The target is a chorismate mutase from Hyphomicrobiaceae.

Target sequence: MPELKISTIDPDRCRDMHDLRTEIDILDYQIIKLLVHRAKYIDRAVTLKQIEGLPARTHDRVAAVLSKVRCNAMQEGIDPELVERIWRELIEWSIVREEKHLPAEI

Starting minibinder sequence: HSFHFDDANLTDEEREAVALMQELAALLDEYRRGGGSDPAIFEQIERIMREISRRIANNPKGQRLYMQFLNEYF

All structures and effects on binding described here were computed, not measured, and may be mistaken.

## Step 1: positions 66, 70 and 71

Tyr66Asn, Leu70Trp and Asn71Trp changed the binder's third helix. Tyr66 had rested against the target's Ser67, Leu70 against Ser67 and Lys68, and Asn71 had hydrogen-bonded to Lys68.

The variant ranked far worse than the starting design, which remained the reference, the best design so far. It could not be placed reliably on the target. Two tryptophans a residue apart may have crowded the target helix.

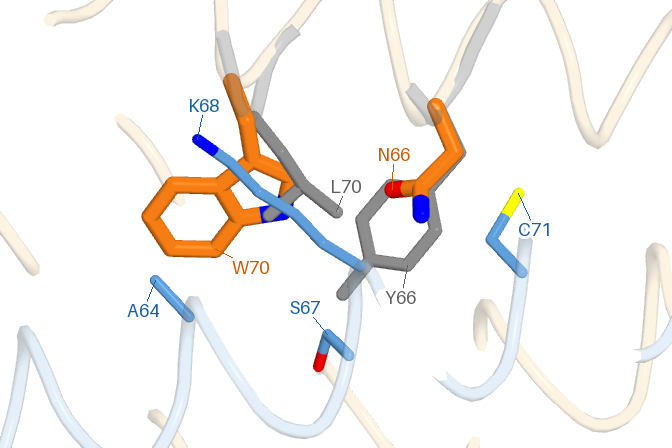
Leu70Trp and Tyr66Asn overlaid on the reference pose near target Ala64, Ser67, Lys68 and Cys71, with old side chains gray, new ones orange and target residues blue. These views use one predicted model apiece and draw its polar contacts as dashes; the text goes by what most predictions agree on, which may be fewer bonds.

## Step 2: positions 37, 57 and 63

Ser37Arg, Ala57Glu and Gln63Glu introduced charges. Ser37 had made no lasting contact, Ala57 had grazed the target's Met74, and Gln63 had lain against its Cys71, Met74 and Gln75.

The modelled interface deteriorated sharply, and the binder's position became uncertain. Glu63 was a plausible cause, since it brought a carboxylate to an uncharged patch.

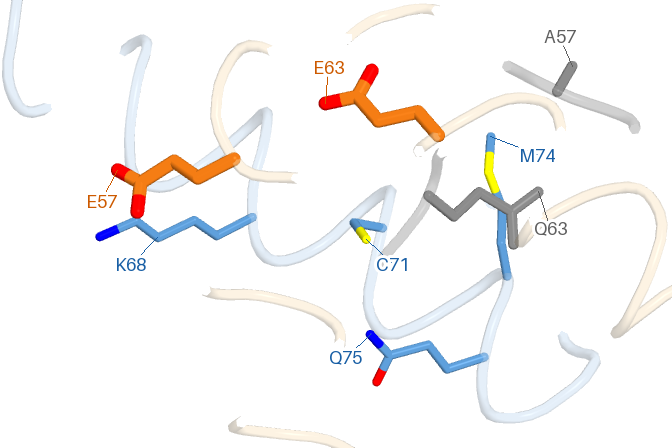
Gln63Glu and Ala57Glu with target Lys68, Cys71, Met74 and Gln75.

## Step 3: positions 31, 67 and 70

Tyr31Ser, Met67Trp and Leu70Glu were combined. Tyr31 had touched the target's Asp60, while Met67 and Leu70 had flanked its Lys68, also reaching Cys71 and Ser67 respectively.

Binding was predicted to weaken greatly, with no dependable binding mode left. Glutamate could in principle pair with lysine, but here the nonpolar contact offered by leucine may have mattered more. The lost ring at 31 or added bulk at 67 could also have been responsible.

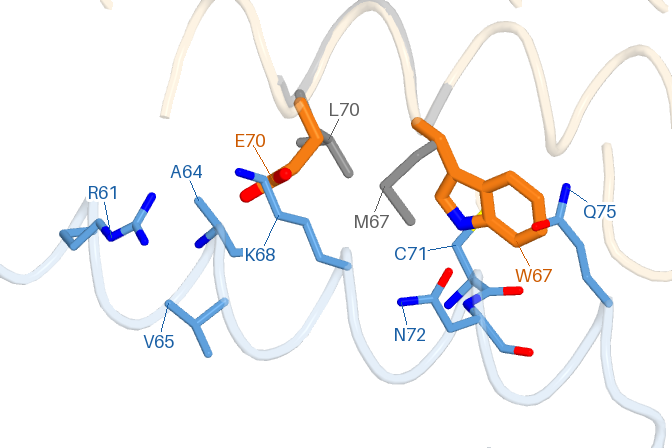
Met67Trp and Leu70Glu overlaid on the reference pose near target Ala64, Lys68, Cys71 and Asn72.

## Step 4: positions 42, 49 and 63

Phe42Leu, Met49Arg and Gln63Met came next. Phe42 had contacted the target's His59 and Ala63, Met49 had shared Ala63, and Gln63 had covered Cys71, Met74 and Gln75.

This variant was far inferior by the score, and its placement was unresolved. Arg49 may have been costly, because an alanine methyl group offers nothing to offset a buried charge.

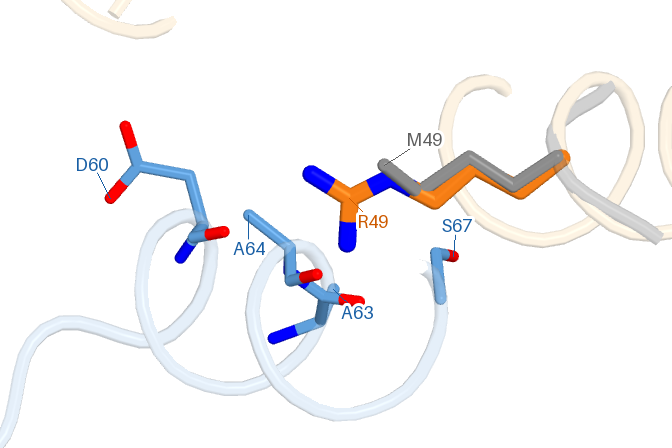
Met49Arg overlaid on the reference pose near target Asp60, Ala63, Ala64 and Ser67.

## Step 5: position 57

Ala57Glu was tested alone, at a loop position that had only brushed the target's Met74.

The ranking was essentially unchanged, and the substitution was not kept. Glu57 brushed Met74 just as lightly, probably leaving its charge in solvent. It was therefore unlikely to explain step 2 by itself.

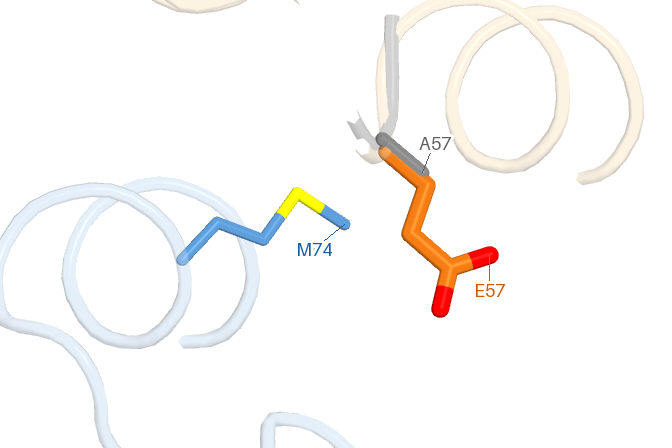
Ala57Glu beside target Met74.

## Step 6: positions 32, 42 and 63

Arg32Met, Phe42Met and Gln63Glu were made together. Arg32 had formed a salt bridge with the target's Asp60, Phe42 had met His59 and Ala63, and Gln63 had adjoined Cys71, Met74 and Gln75.

The combination was predicted to destabilize the complex severely, and no trustworthy arrangement emerged. Methionine cannot form a salt bridge, so Asp60 presumably lost its partner. Glu63 was again a suspect.

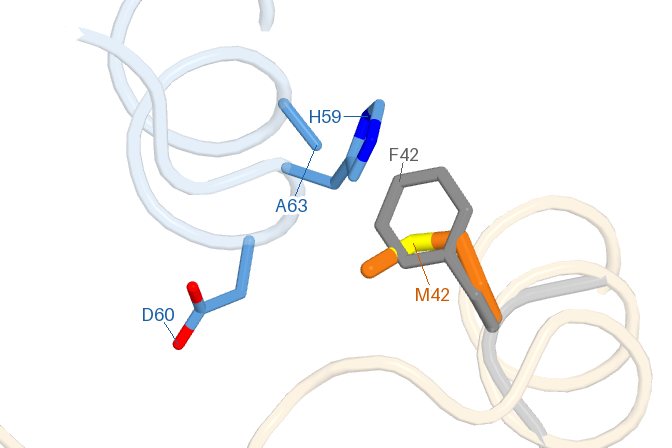
Phe42Met overlaid on the reference pose near target His59, Asp60 and Ala63.

## Step 7: positions 32, 49 and 71

Arg32Asn, Met49Arg and Asn71Leu altered one residue in each binder helix. The originals had supplied the salt bridge to the target's Asp60, a nonpolar contact with Ala63 and a hydrogen bond to Lys68, respectively.

The design ranked much worse and had no settled position on the target. Each replacement lacked the chemistry behind the old contact, so the losses may have added up.

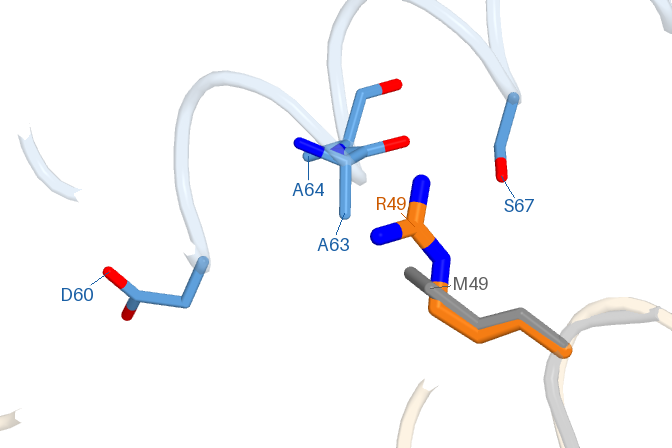
Met49Arg overlaid on the reference pose near target Asp60, Ala63, Ala64 and Ser67.

## Step 8: position 50

Arg50Asp reversed a charge on the binder's second helix, where the arginine had not consistently touched the target.

Predicted binding stayed about level, and the reference stood. Asp50 also remained clear of the target, which probably explains why so drastic a change was tolerated.

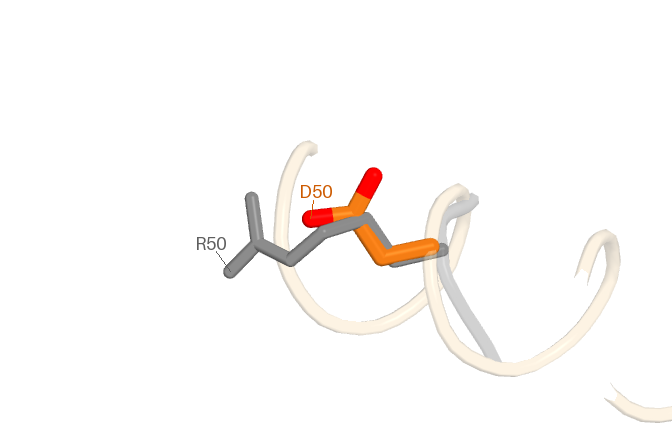
Arg50Asp, with no target residue close enough to draw.

## Step 9: positions 49, 70 and 74

Met49Phe, Leu70Ala and Phe74Tyr reshaped three hydrophobic residues. Met49 had touched the target's Ala63, Leu70 its Ser67 and Lys68, and Phe74 its Asp60 and Ala64.

A large deterioration of the modelled interface followed, leaving the binding mode in doubt. Alanine may have left a gap at 70, while the rigid ring at 49 and the hydroxyl at 74 may have fitted poorly near the target's alanines.

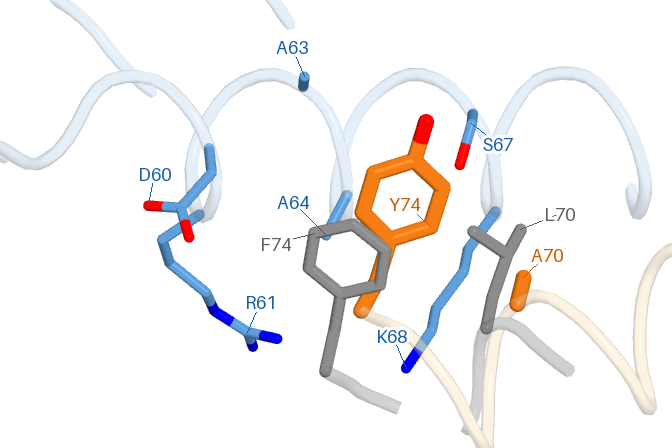
Phe74Tyr and Leu70Ala with target Asp60, Ala63, Ala64, Ser67 and Lys68.

## Step 10: positions 42, 66 and 71

Phe42Thr, Tyr66Leu and Asn71Gln were applied together. Phe42 had leaned on the target's His59 and Ala63, Tyr66 on Ser67, and Asn71 had bonded to Lys68.

By the score the variant was inferior, though less dramatically than the earlier triple substitutions. Its placement was still unreliable. Retaining an amide at 71 and a hydrophobic residue at 66 may have softened the loss.

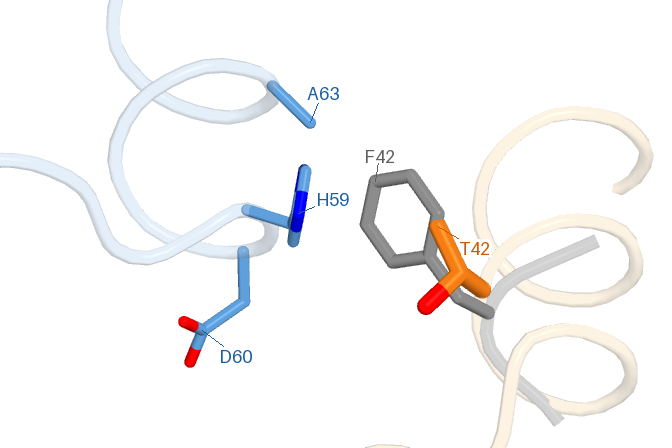
Phe42Thr overlaid on the reference pose near target His59, Asp60 and Ala63.

## Step 11: position 7

Asp7Glu lengthened an acidic side chain in a binder loop that had no regular contact with the target at this position.

The variant ranked about level with the reference and was set aside. Glu7 gained no contact, so little effect was to be expected.

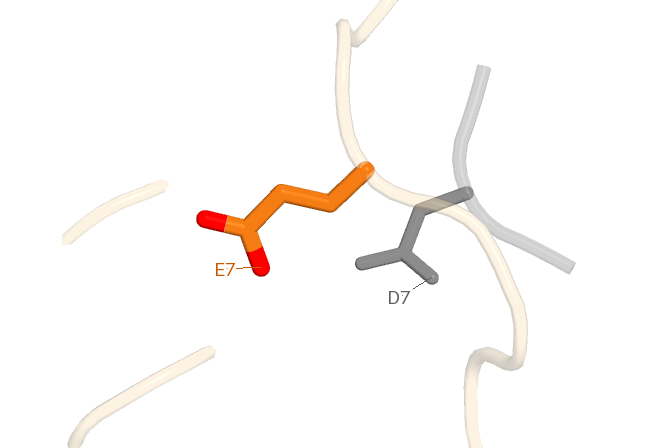
Asp7Glu, with no target residue within drawing range.

## Step 12: position 67

Met67Gln replaced a thioether with an amide of similar length. The methionine had nestled against the target's Lys68 and Cys71.

This substitution was predicted to weaken binding and was dropped. Gln67 formed a hydrogen bond to the target's Asn72 but gave up both earlier contacts. An exposed hydrogen bond competes with water, and this one was apparently worth less than nonpolar contact with the cysteine and the lysine's aliphatic stem.

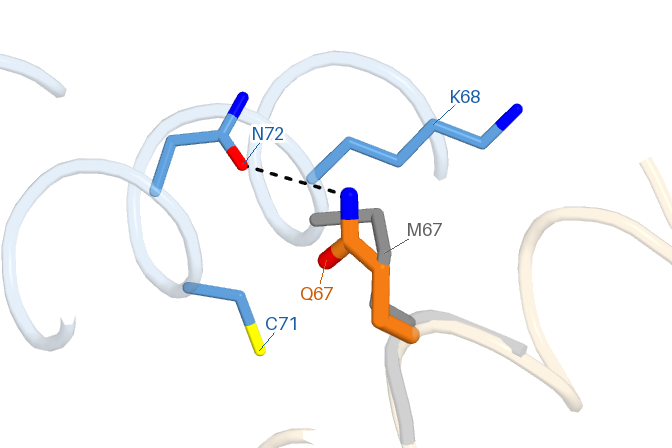
Met67Gln with target Lys68, Cys71 and Asn72.

## Step 13: position 42

Phe42Leu was tested alone, removing the ring that had touched the target's His59 and Ala63.

The modelled interface improved, and this variant became the reference. Leu42 retained only the His59 contact, but elsewhere the binder's Tyr66 gained a hydrogen bond to the target's Ser67. The smaller hydrophobic side chain may have let the helices settle more favorably. The result also shifted suspicion for step 4 toward Met49Arg and Gln63Met.

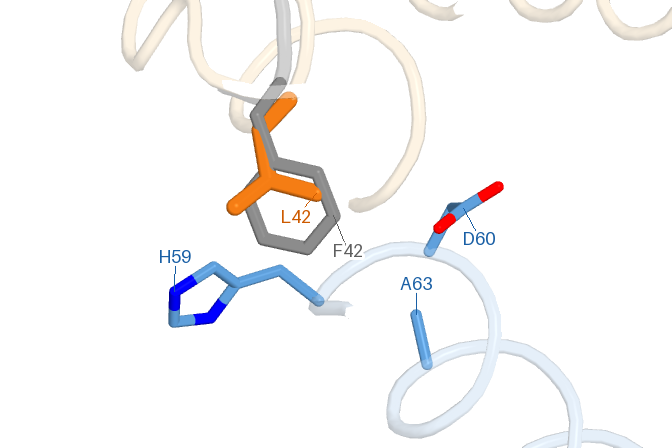
Phe42Leu with target His59, Asp60 and Ala63.

## Step 14: positions 28, 66 and 74

Leu28Phe, Tyr66Glu and Phe74Arg were made on the new reference. Leu28 had touched the target's Asp60, and Tyr66 had rested on and bonded to Ser67. Phe74 had covered Asp60 and Ala64, with a backbone hydrogen bond to Arg61.

The result ranked far worse, and the binder could not be located with any certainty. Exchanging two aromatic rings for charged groups probably stripped away useful nonpolar surface, and Arg74 may have been repelled by the target's Arg61.

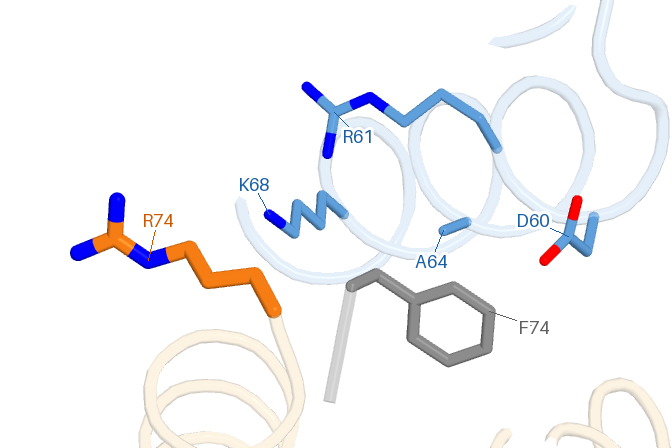
Phe74Arg overlaid on the reference pose near target Asp60, Arg61, Ala64 and Lys68.

## Step 15: positions 42, 49 and 66

Leu42Thr, Met49Tyr and Tyr66Asn replaced residues that had contacted the target's His59, Ala63 and Ser67, respectively, the last also through a hydrogen bond.

Together they were predicted to destabilize the complex greatly, and no credible pose remained. Thr42 and Asn66 may have been too short and polar to preserve the contacts, and Tyr49 too bulky for the space beside Ala63.

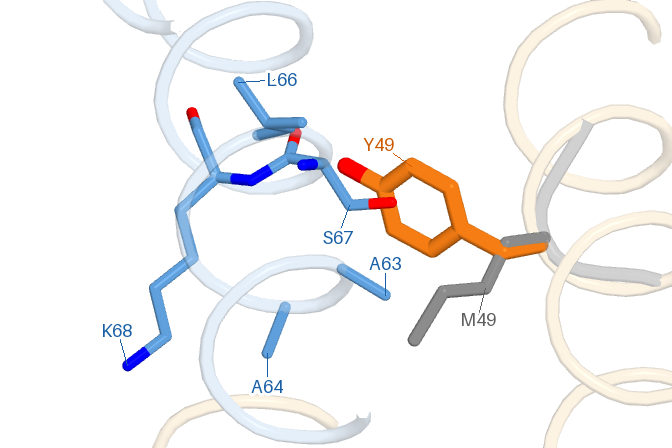
Met49Tyr overlaid on the reference pose near target Ala63, Ala64, Leu66, Ser67 and Lys68.

## Step 16: position 37

Ser37Arg was tested alone, in a binder loop where the serine had made no persistent contact.

The score hardly distinguished the variant from the reference, which was retained. Arg37 reached the target's terminal Ile106, but touching a probably mobile chain end seemed to add little. With step 5, this left Gln63Glu as the likeliest cause of the loss in step 2.

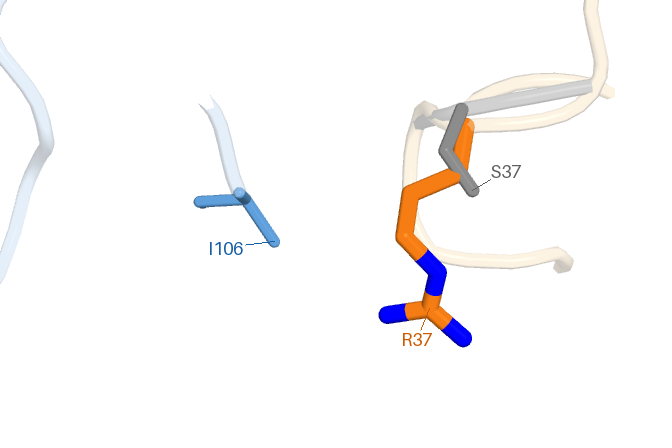
Ser37Arg beside target Ile106.

## Step 17: positions 37, 53 and 73

Ser37Arg was combined with Ser53Leu and Tyr73Gln. Neither Ser37 nor Tyr73 had engaged the target consistently, and Ser53 had only skimmed its Met74.

Binding was predicted to strengthen greatly, and all three substitutions entered the reference. Leu53 fitted against the target's Arg70, Cys71 and Met74, and the binder's Tyr66 gained contact with Cys71. Arg37 touched the target's Ile106 and hydrogen-bonded to its backbone, while Gln73 stayed out of the interface.

Leucine plausibly covered a largely nonpolar patch that serine had left open. Arg37 alone had made little difference, but Leu53 and Gln73 were never tested separately, so the credit could not be assigned.

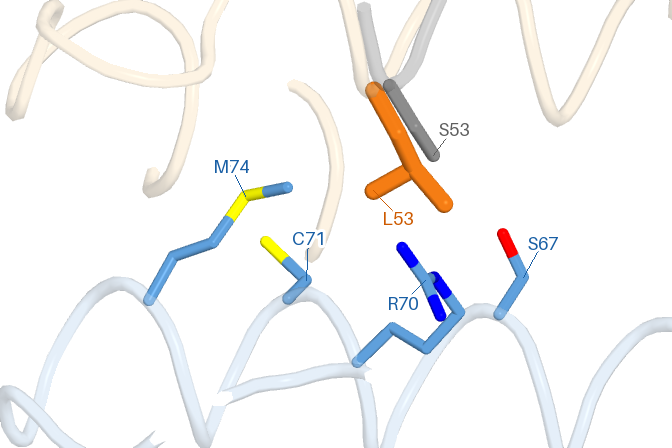
Ser53Leu with target Ser67, Arg70, Cys71 and Met74.

## Step 18: positions 53, 56 and 74

Leu53Tyr, Ile56Met and Phe74Tyr followed. Leu53 had covered the target's Arg70, Cys71 and Met74, Ile56 had lightly touched Cys71, and Phe74 had lain over Asp60 and Ala64.

The variant was markedly inferior by the score. Tyr53 kept the same partners, and Tyr74 added contact with the target's Arg61 and hydrogen bonds to Asp60 and its backbone. However, Met56 lost touch with the target, and the binder's Gln63 lost Cys71 and Gln75. The larger ring at 53 may have pushed that end of the interface apart, outweighing the new bonds.

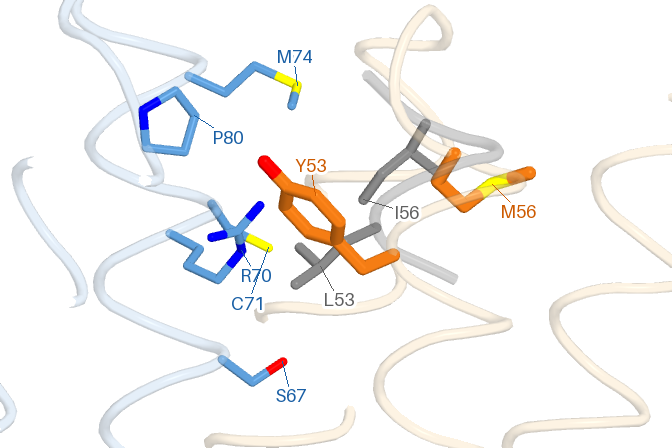
Leu53Tyr and Ile56Met with target Ser67, Arg70, Cys71, Met74 and Pro80.

## Step 19: positions 42, 70 and 71

Leu42Asp, Leu70Thr and Asn71Glu were introduced together. Leu42 had contacted the target's His59, Leu70 its Ser67 and Lys68, and Asn71 had hydrogen-bonded to Lys68.

The modelled interface deteriorated badly, leaving no well-defined complex. Both leucines had given way to small polar residues, and Asp42 may have been repelled by the target's Asp60. Any attraction between Glu71 and Lys68 did not appear to compensate.

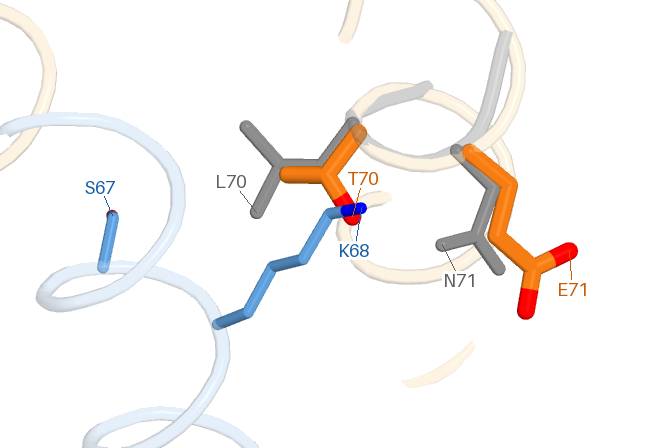
Leu70Thr and Asn71Glu overlaid on the reference pose near target Ser67 and Lys68.

## What the predictions favored

The best design came from step 17 and carried Ser37Arg, Phe42Leu, Ser53Leu and Tyr73Gln. It ranked far better than the start, and its interface was predicted with confidence.

Final sequence: HSFHFDDANLTDEEREAVALMQELAALLDEYRRGGGRDPAILEQIERIMREILRRIANNPKGQRLYMQFLNEQF

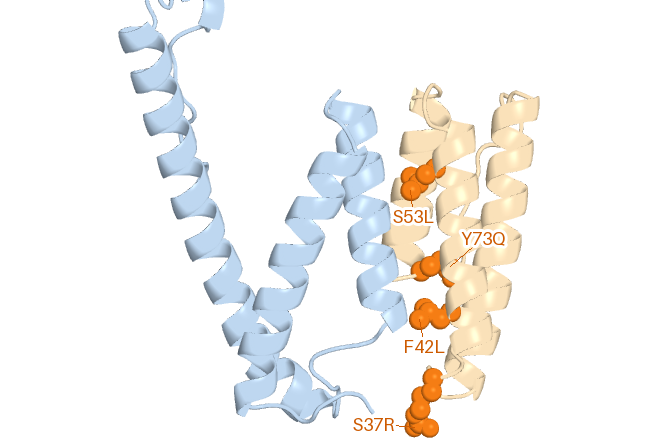
The final complex, with the target pale blue, the binder pale orange and side chains that differ from the start as orange spheres.

The predictions favored mostly nonpolar coverage of the target helix from His59 to Gln75. Single substitutions supported leucine over phenylalanine at binder position 42, against His59, and methionine over glutamine at 67, against Lys68 and Cys71. The best design also placed Leu53 on the target's Arg70, Cys71 and Met74, Met49 on Ala63 and Ala64, Leu70 on Ser67 and Lys68, and the rings of Tyr31 and Phe74 beside Asp60.

Its polar contacts paired the binder's Arg32 with Asp60, Tyr66 with Ser67, Asn71 with Lys68 and, at the edge, Arg37 with the backbone of Ile106. The binder's neutral Gln63 lay against Cys71 and Gln75. Evidence for most of these positions came from combined substitutions and was therefore less certain.

Changes at binder positions 7, 50 and 57 made little difference. The predictions argued against removing the salt bridge, putting charges at 49 or 63, shrinking Leu70, crowding 49, 53, 67 or 70 with aromatic rings, and trading close nonpolar contact for an extra hydrogen bond.